Interviewer: The target is ribonucleoside-diphosphate reductase, possibly just one domain of it: MAYTTFSQTKNDQLKEPMFFGQPVNVARYDQQKYDIFEKLIEKQLSFFWRPEEVDVSRDRIDYQALPEHEKHIFISNLKYQTLLDSIQGRSPNVALLPLISIPELETWVETWAFSETIHSRSYTHIIRNIVNDPAIVFDDIVTNEQIQKRAEGISSYYDELIEMTSYWHLLGEGTHNVNGKTVTVNLRELKKKLYICLNER

The starting binder is a nanobody: QVQLVESGGGLVRTGGSLRLSCAASGSISRFSAMKWYRQAPGLQREWIATIGFSGTTDYASSVEGRFTGSRENEETVYLYLNNLEPEDTAVYYCEVLDLLSRTFYWGQGTQVTVSS

Computed backbone of the complex, before any changes:
Amino acid sequence: MAYTTFSQTKNDQLKEPMFFGQPVNVARYDQQKYDIFEKLIEKQLSFFWRPEEVDVSRDRIDYQALPEHEKHIFISNLKYQTLLDSIQGRSPNVALLPLISIPELETWVETWAFSETIHSRSYTHIIRNIVNDPAIVFDDIVTNEQIQKRAEGISSYYDELIEMTSYWHLLGEGTHNVNGKTVTVNLRELKKKLYICLNER
Amino acid sequence: QVQLVESGGGLVRTGGSLRLSCAASGSISRFSAMKWYRQAPGLQREWIATIGFSGTTDYASSVEGRFTGSRENEETVYLYLNNLEPEDTAVYYCEVLDLLSRTFYWGQGTQVTVSS
Repeated sequence: MAYTTFSQTKNDQLKEPMFFGQPVNVARYDQQKYDIFEKLIEKQLSFFWRPEEVDVSRDRIDYQALPEHEKHIFISNLKYQTLLDSIQGRSPNVALLPLISIPELETWVETWAFSETIHSRSYTHIIRNIVNDPAIVFDDIVTNEQIQKRAEGISSYYDELIEMTSYWHLLGEGTHNVNGKTVTVNLRELKKKLYICLNER
Repeated sequence: QVQLVESGGGLVRTGGSLRLSCAASGSISRFSAMKWYRQAPGLQREWIATIGFSGTTDYASSVEGRFTGSRENEETVYLYLNNLEPEDTAVYYCEVLDLLSRTFYWGQGTQVTVSS
């Protein structure tokens, strides 16, 4: 079935599954199948903070008091987390929204992805306020082979889901020839890939 | 999602002592400062102590000399409340900024009541 950003199909949203149903029509927040997602949204919003609102001056003092090997560990891990948050801020929207059939889950995934982008901006705030030369830290993130390999491993789960979702939307279930390659679209395998992506978060 | 669990509150007489604890219910990084706040009825939340990840501590002037913080490990801290006064009656909250995960956690609090 072809994906659309606005379904013209008249469906009862209370009867749609969370995933693999009809694309979302009007987001009706007065009628929700699963009220847990509204609670999750409210919980996520209750933890919202802008990076600049957090006073890290004491954390700067704590960091400066560390032995050099501990500073290295902190900086190495900070680089890694910054890259991961960039991936995870993008991936839920790209990978999950095309499969979502109910508006409350759509809103939760969007809220979740937004929170991850705030986490990514907070690394900039932390790095600028704690470390002496932030540019060197950021430049190294894109060149560090070990960090890049770890990021590739995580992104591959999302990339596999995105690719199979595209085949499913365009071709439907079955075995297809795509540019000389045999591609088998199986809803059971697609659900399995979705489950893996949900558990990686 | 990490939850912070405060405990050790209770009813104590003026001049008494309590030990509060704050424990994370999941993994937080060792680069997390753990902070204590309190809120008395009808008042705004007041910062009272910071227990840093490098071993530093700092206290609000209202409790300095009477309250002592210590860190057991990356996920657990204590706050020793000594020479308690009725004005110390409040709900005590623990808060963490985990610098590596860039996440902000705080718990539901523990009640401290100081009677005359």

How does it sit?

Designer: Every structure and binding effect here is computed rather than measured. Numbering runs sequentially along each chain, not by an antibody scheme.

In the binder's CDR1, R30 forms a salt bridge with target E70, and F31 rests on target L66, I73 and F74. In CDR2, F53, S54 and T56 hydrogen-bond to target D62. In CDR3, L99 and L100 meet target F74, R102 pairs with target D85, and F104 lies against target W49.

Interviewer: What does T50L/L97I/S101Y do to the interaction?

Designer: It is predicted to loosen it. In the starting design, binder T50 leans on target R58, L97 grazes target V54, V56 and D59, and S101 has no steady partner. The mutant has no reliable pose, so contacts cannot explain the loss.

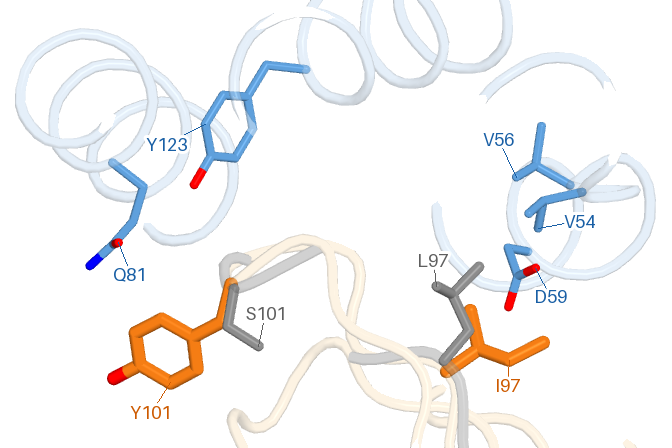
Binder L97I and S101Y, overlaid on the earlier pose near target V54, V56, D59, Q81 and Y123, with old side chains gray, new ones orange and target residues blue. The close-ups each come from a single predicted structure, whose polar contacts are dashed; some don't hold up in repeat predictions, and the text doesn't count them.

Interviewer: Is G52E/F53H likely to harm binding?

Designer: Yes, it is predicted to be harmful. Binder G52 lies beside target D62, while F53 covers target Y63 and L66. The mutant's placement is uncertain, but glutamate may repel D62, and histidine offers a smaller, more polar ring.

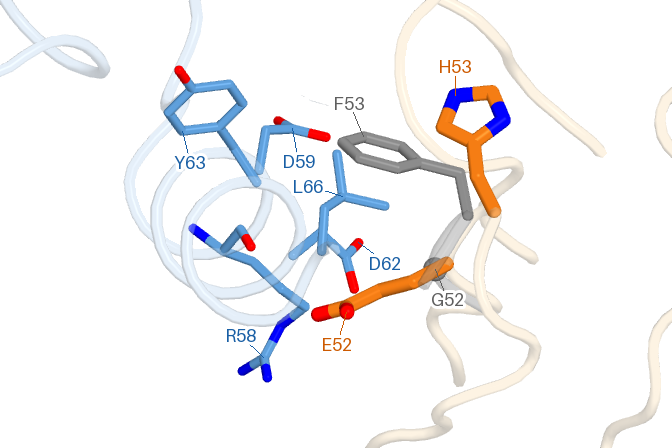
Binder G52E/F53H, overlaid on the earlier pose near target D59, D62, Y63 and L66.

Interviewer: Does A33T/S54G/T56S leave the target bound more firmly?

Designer: Yes, more firmly in the prediction, and it becomes the incumbent. Binder A33 only brushes target D59, whereas T33 packs against it and forms a hydrogen bond. G54 gives up serine's hydroxyl, but its backbone and that of G55 bond to target D62. S56 keeps bonding to D62 and also meets target R58 and I61. Binder L99 loses touch with target F74 and I126. Smaller side chains may let CDR2 settle closer, though no substitution earns the credit alone.

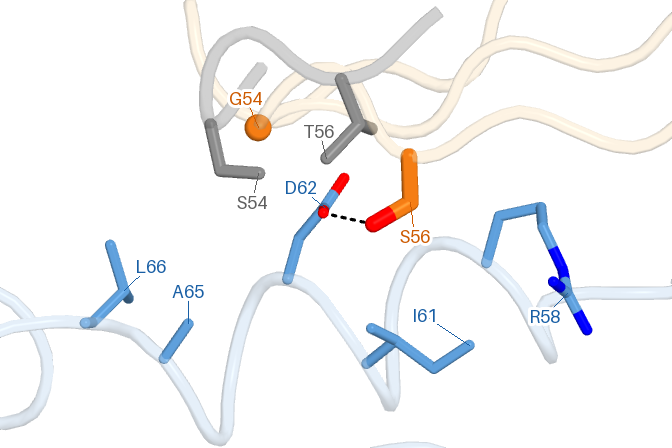
Binder S54G and T56S beside target R58, I61 and D62.

Interviewer: On that new incumbent, does G52S/L97I reduce affinity?

Designer: Yes, predicted affinity falls sharply. Binder G52 skims target R58, D59 and D62, and L97 skims target V54. Serine might crowd the loop, or isoleucine's branching might fit poorly, but there is no dependable pose to tell.

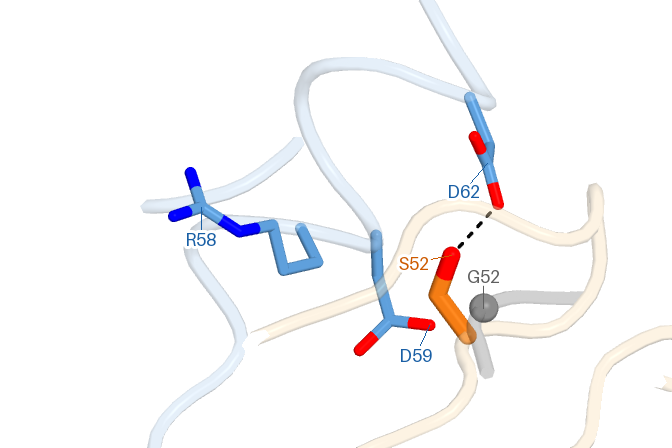
Binder G52S beside target R58, D59 and D62.

Interviewer: Tell me what R30K/G52Q/L97I does to the interaction.

Designer: The modelled interaction loosens greatly, and the placement is unresolved. Lysine keeps the charge that binder R30 offers target E70. Positions 52 and 97 also change in the previous mutant, so I suspect them more.

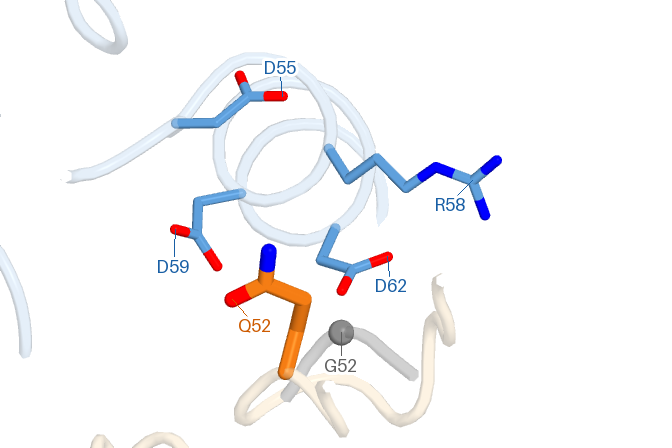
Binder G52Q beside target D55, R58, D59 and D62.

Interviewer: Is F31N/L97D likely to be harmful?

Designer: Yes, severely so in the prediction. Binder F31 rests on target I73 and F74, and L97 is near target V54. No trustworthy pose emerges, but an amide and an acid would probably shed water there without finding polar partners.

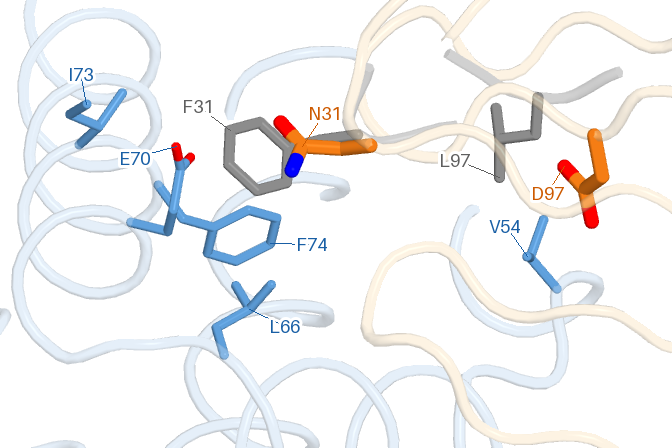
Binder F31N/L97D with target V54, L66, I73 and F74.

Interviewer: I'm curious whether F31Y/G54S/D58T holds the target more firmly than the incumbent.

Designer: No, much less firmly, as computed. It adds a hydroxyl to the ring facing target I73 and F74, restores a side chain where the binder backbone bonds to target D62, and removes an acid beside target R58. Without a settled pose, I cannot separate those effects.

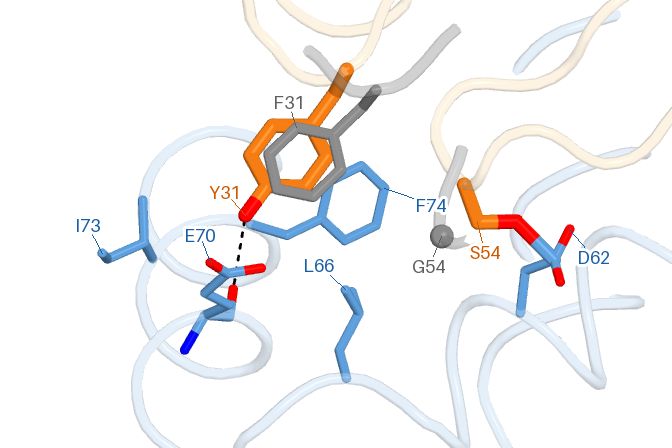
Binder F31Y and G54S with target D62, L66, I73 and F74.

Interviewer: Does S56F/D58E/L97P reduce affinity?

Designer: Yes, a large drop is predicted. Phenylalanine lacks the hydroxyl that binder S56 offers target D62, glutamate lengthens the side chain against target R58, and proline may distort CDR3. These are inferences, since the mutant cannot be placed reliably.

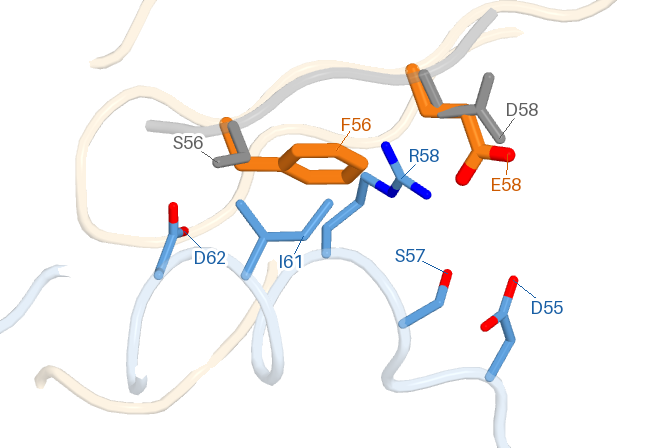
Binder S56F and D58E, overlaid on the earlier pose near target R58, I61 and D62.

Interviewer: What happens to the interaction with K35R/G52E/L100N?

Designer: It is expected to loosen greatly, with no clear pose. Binder K35 hardly reaches target D55, but L100 nestles against target F74, N77 and L78. Asparagine would suit that largely nonpolar patch poorly, and E52 again brings an acid near target D59 and D62.

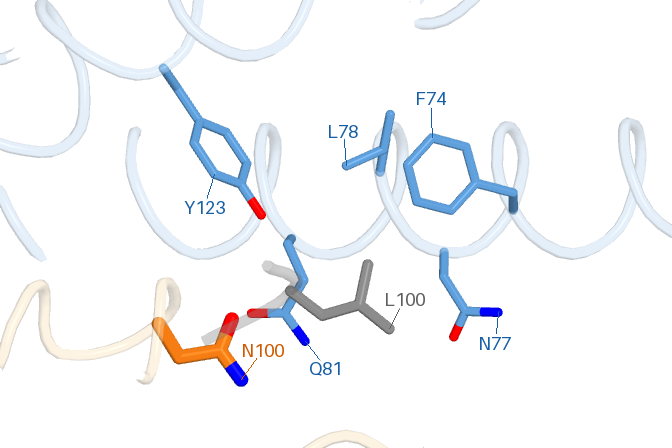
Binder L100N, overlaid on the earlier pose near target F74, N77, L78 and Y123.

Interviewer: Is G52I/L100H likely to hurt binding?

Designer: Yes, the predicted harm is large. The new contacts are unknown, but isoleucine is uncharged, so bulk alone could be a problem at binder position 52. Histidine may also be a poor replacement for leucine against target F74 and L78.

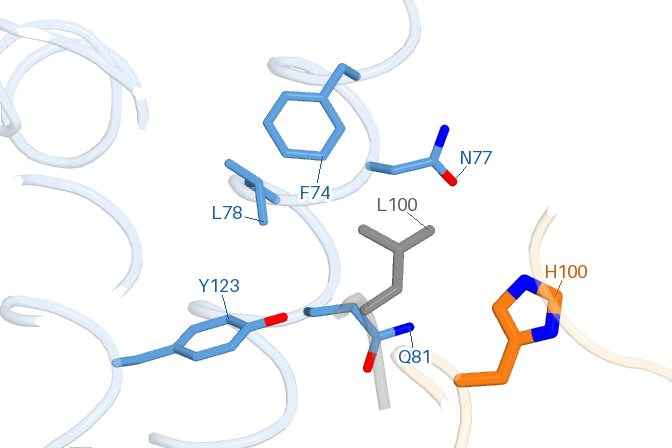
Binder L100H, overlaid on the earlier pose near target F74, N77, L78 and Y123.

Interviewer: Would T33I/G54S leave the target more firmly bound?

Designer: No, less firmly in the model, and the pose shifts. Binder I33 cannot make threonine's hydrogen bond to target D59 and meets target W49 instead. S54 now bonds to target D59 rather than D62, and G55 loses its backbone bond to D62. The polar network seems to slip out of register.

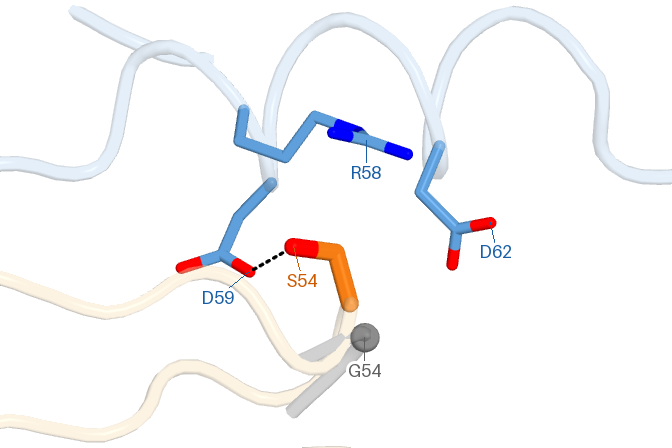
Binder G54S near target R58, D59 and D62, with the old binder overlaid on the new pose.

Interviewer: Does T57D/S101M lower affinity?

Designer: Yes, computed affinity falls. Binder position 57 only grazes target R58 either way, so the new acid gains no salt bridge. M101 loses serine's faint contact with target Y123. Elsewhere CDR3 gains some packing, while binder T33 loses its packing on target D59 and F53 its backbone bond to it. The cost may be indirect.

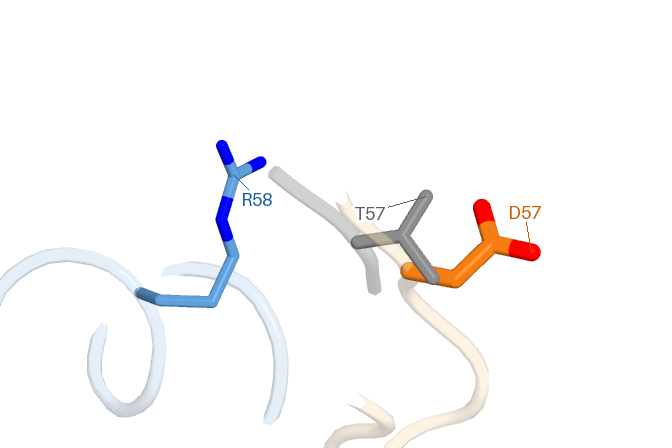
Binder T57D beside target R58.

Interviewer: What does F53K/L97I do to the interaction?

Designer: It loosens it greatly in the prediction. Binder F53 spreads across target D59, D62, Y63 and L66. Lysine could complement the acids, but probably cannot replace the ring's broad surface. With L97I also present and no credible pose, the blame stays uncertain.

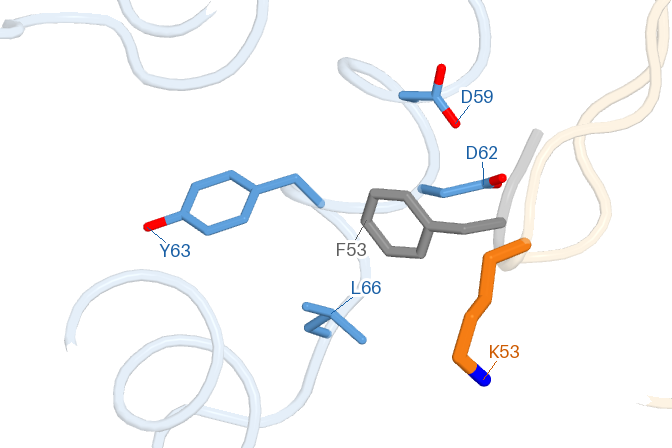
Binder F53K, overlaid on the earlier pose near target D59, D62, Y63 and L66.

Interviewer: Is L97F/F104M likely to harm binding?

Designer: No, it is predicted to help greatly, and it becomes the incumbent. Where binder L97 merely brushes target V54, F97 packs against target W49, V54 and I126. M104 keeps the contact with W49, and L99 regains target F74 and I126. Binder F31 loses target I73, and R102 loses a bond to the backbone of target H119. The ring at 97 plausibly fills space that leucine, isoleucine, aspartate and proline cannot, though flexible M104 may contribute.

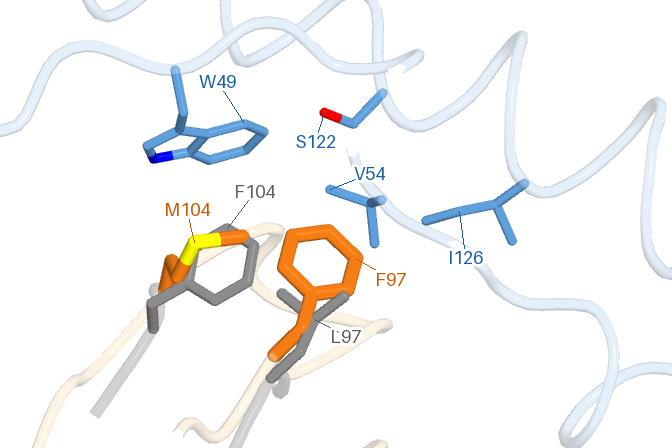
Binder L97F/F104M with target W49, V54, S122 and I126.

Interviewer: Does G52S/F53W bind more firmly than that incumbent?

Designer: No, it is predicted to bind less firmly. Binder S52 gains a hydrogen bond to target D62, and W53 bonds to target D59 while covering the same residues as phenylalanine. However, the backbone bonds from binder positions 53 and 55 disappear, as does packing by T33 on target D59 and S56 on target I61. The new bonds apparently do not repay those losses.

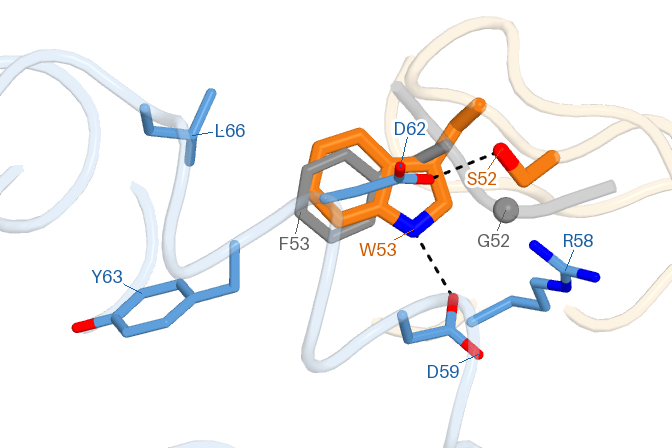
Binder G52S/F53W with target D59, D62, Y63 and L66.

Interviewer: Which design comes out best overall?

Designer: The one carrying A33T/S54G/T56S/L97F/F104M. It is predicted to bind far better than the start, with moderate confidence in its interface. Its sequence is: QVQLVESGGGLVRTGGSLRLSCAASGSISRFSTMKWYRQAPGLQREWIATIGFGGSTDYASSVEGRFTGSRENEETVYLYLNNLEPEDTAVYYCEVFDLLSRTMYWGQGTQVTVSS

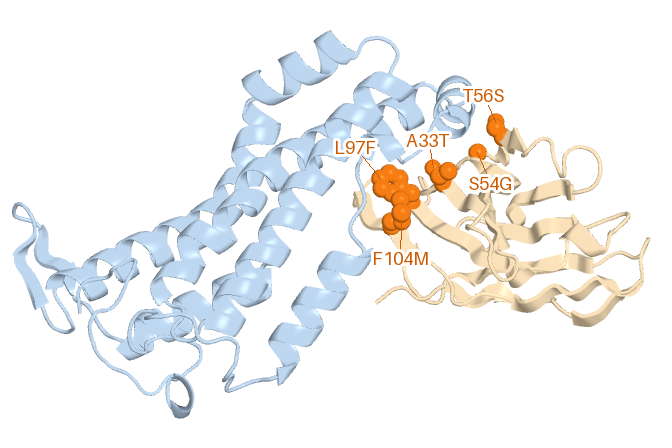
The final complex, with the target pale blue, the binder pale orange and side chains that differ from the start as orange spheres.

Interviewer: So what does this target want from a binder?

Designer: At target D59 and D62, the predictions favor hydrogen bonds from a compact loop and its surroundings. That means threonine at binder position 33, glycines at 52, 54 and 55, and serine at 56, with F53 lying across target Y63 and L66.

They also favor nonpolar packing: binder F97 and M104 around target W49, and binder F31, L99 and L100 around target F74. Binder R30 pairs with target E70, and R102 with target D85 and E116, although neither arginine's contribution is isolated.

They disfavor side chains at binder position 52, bulk or lost hydrogen bonding at 33, 54 and 56, and polar replacements at 31, 53, 97 and 100. Every mutant combines substitutions, so these preferences remain inferences. Together they favor filling the nonpolar space beside CDR3 while keeping CDR2's backbone bonded to the target's aspartates.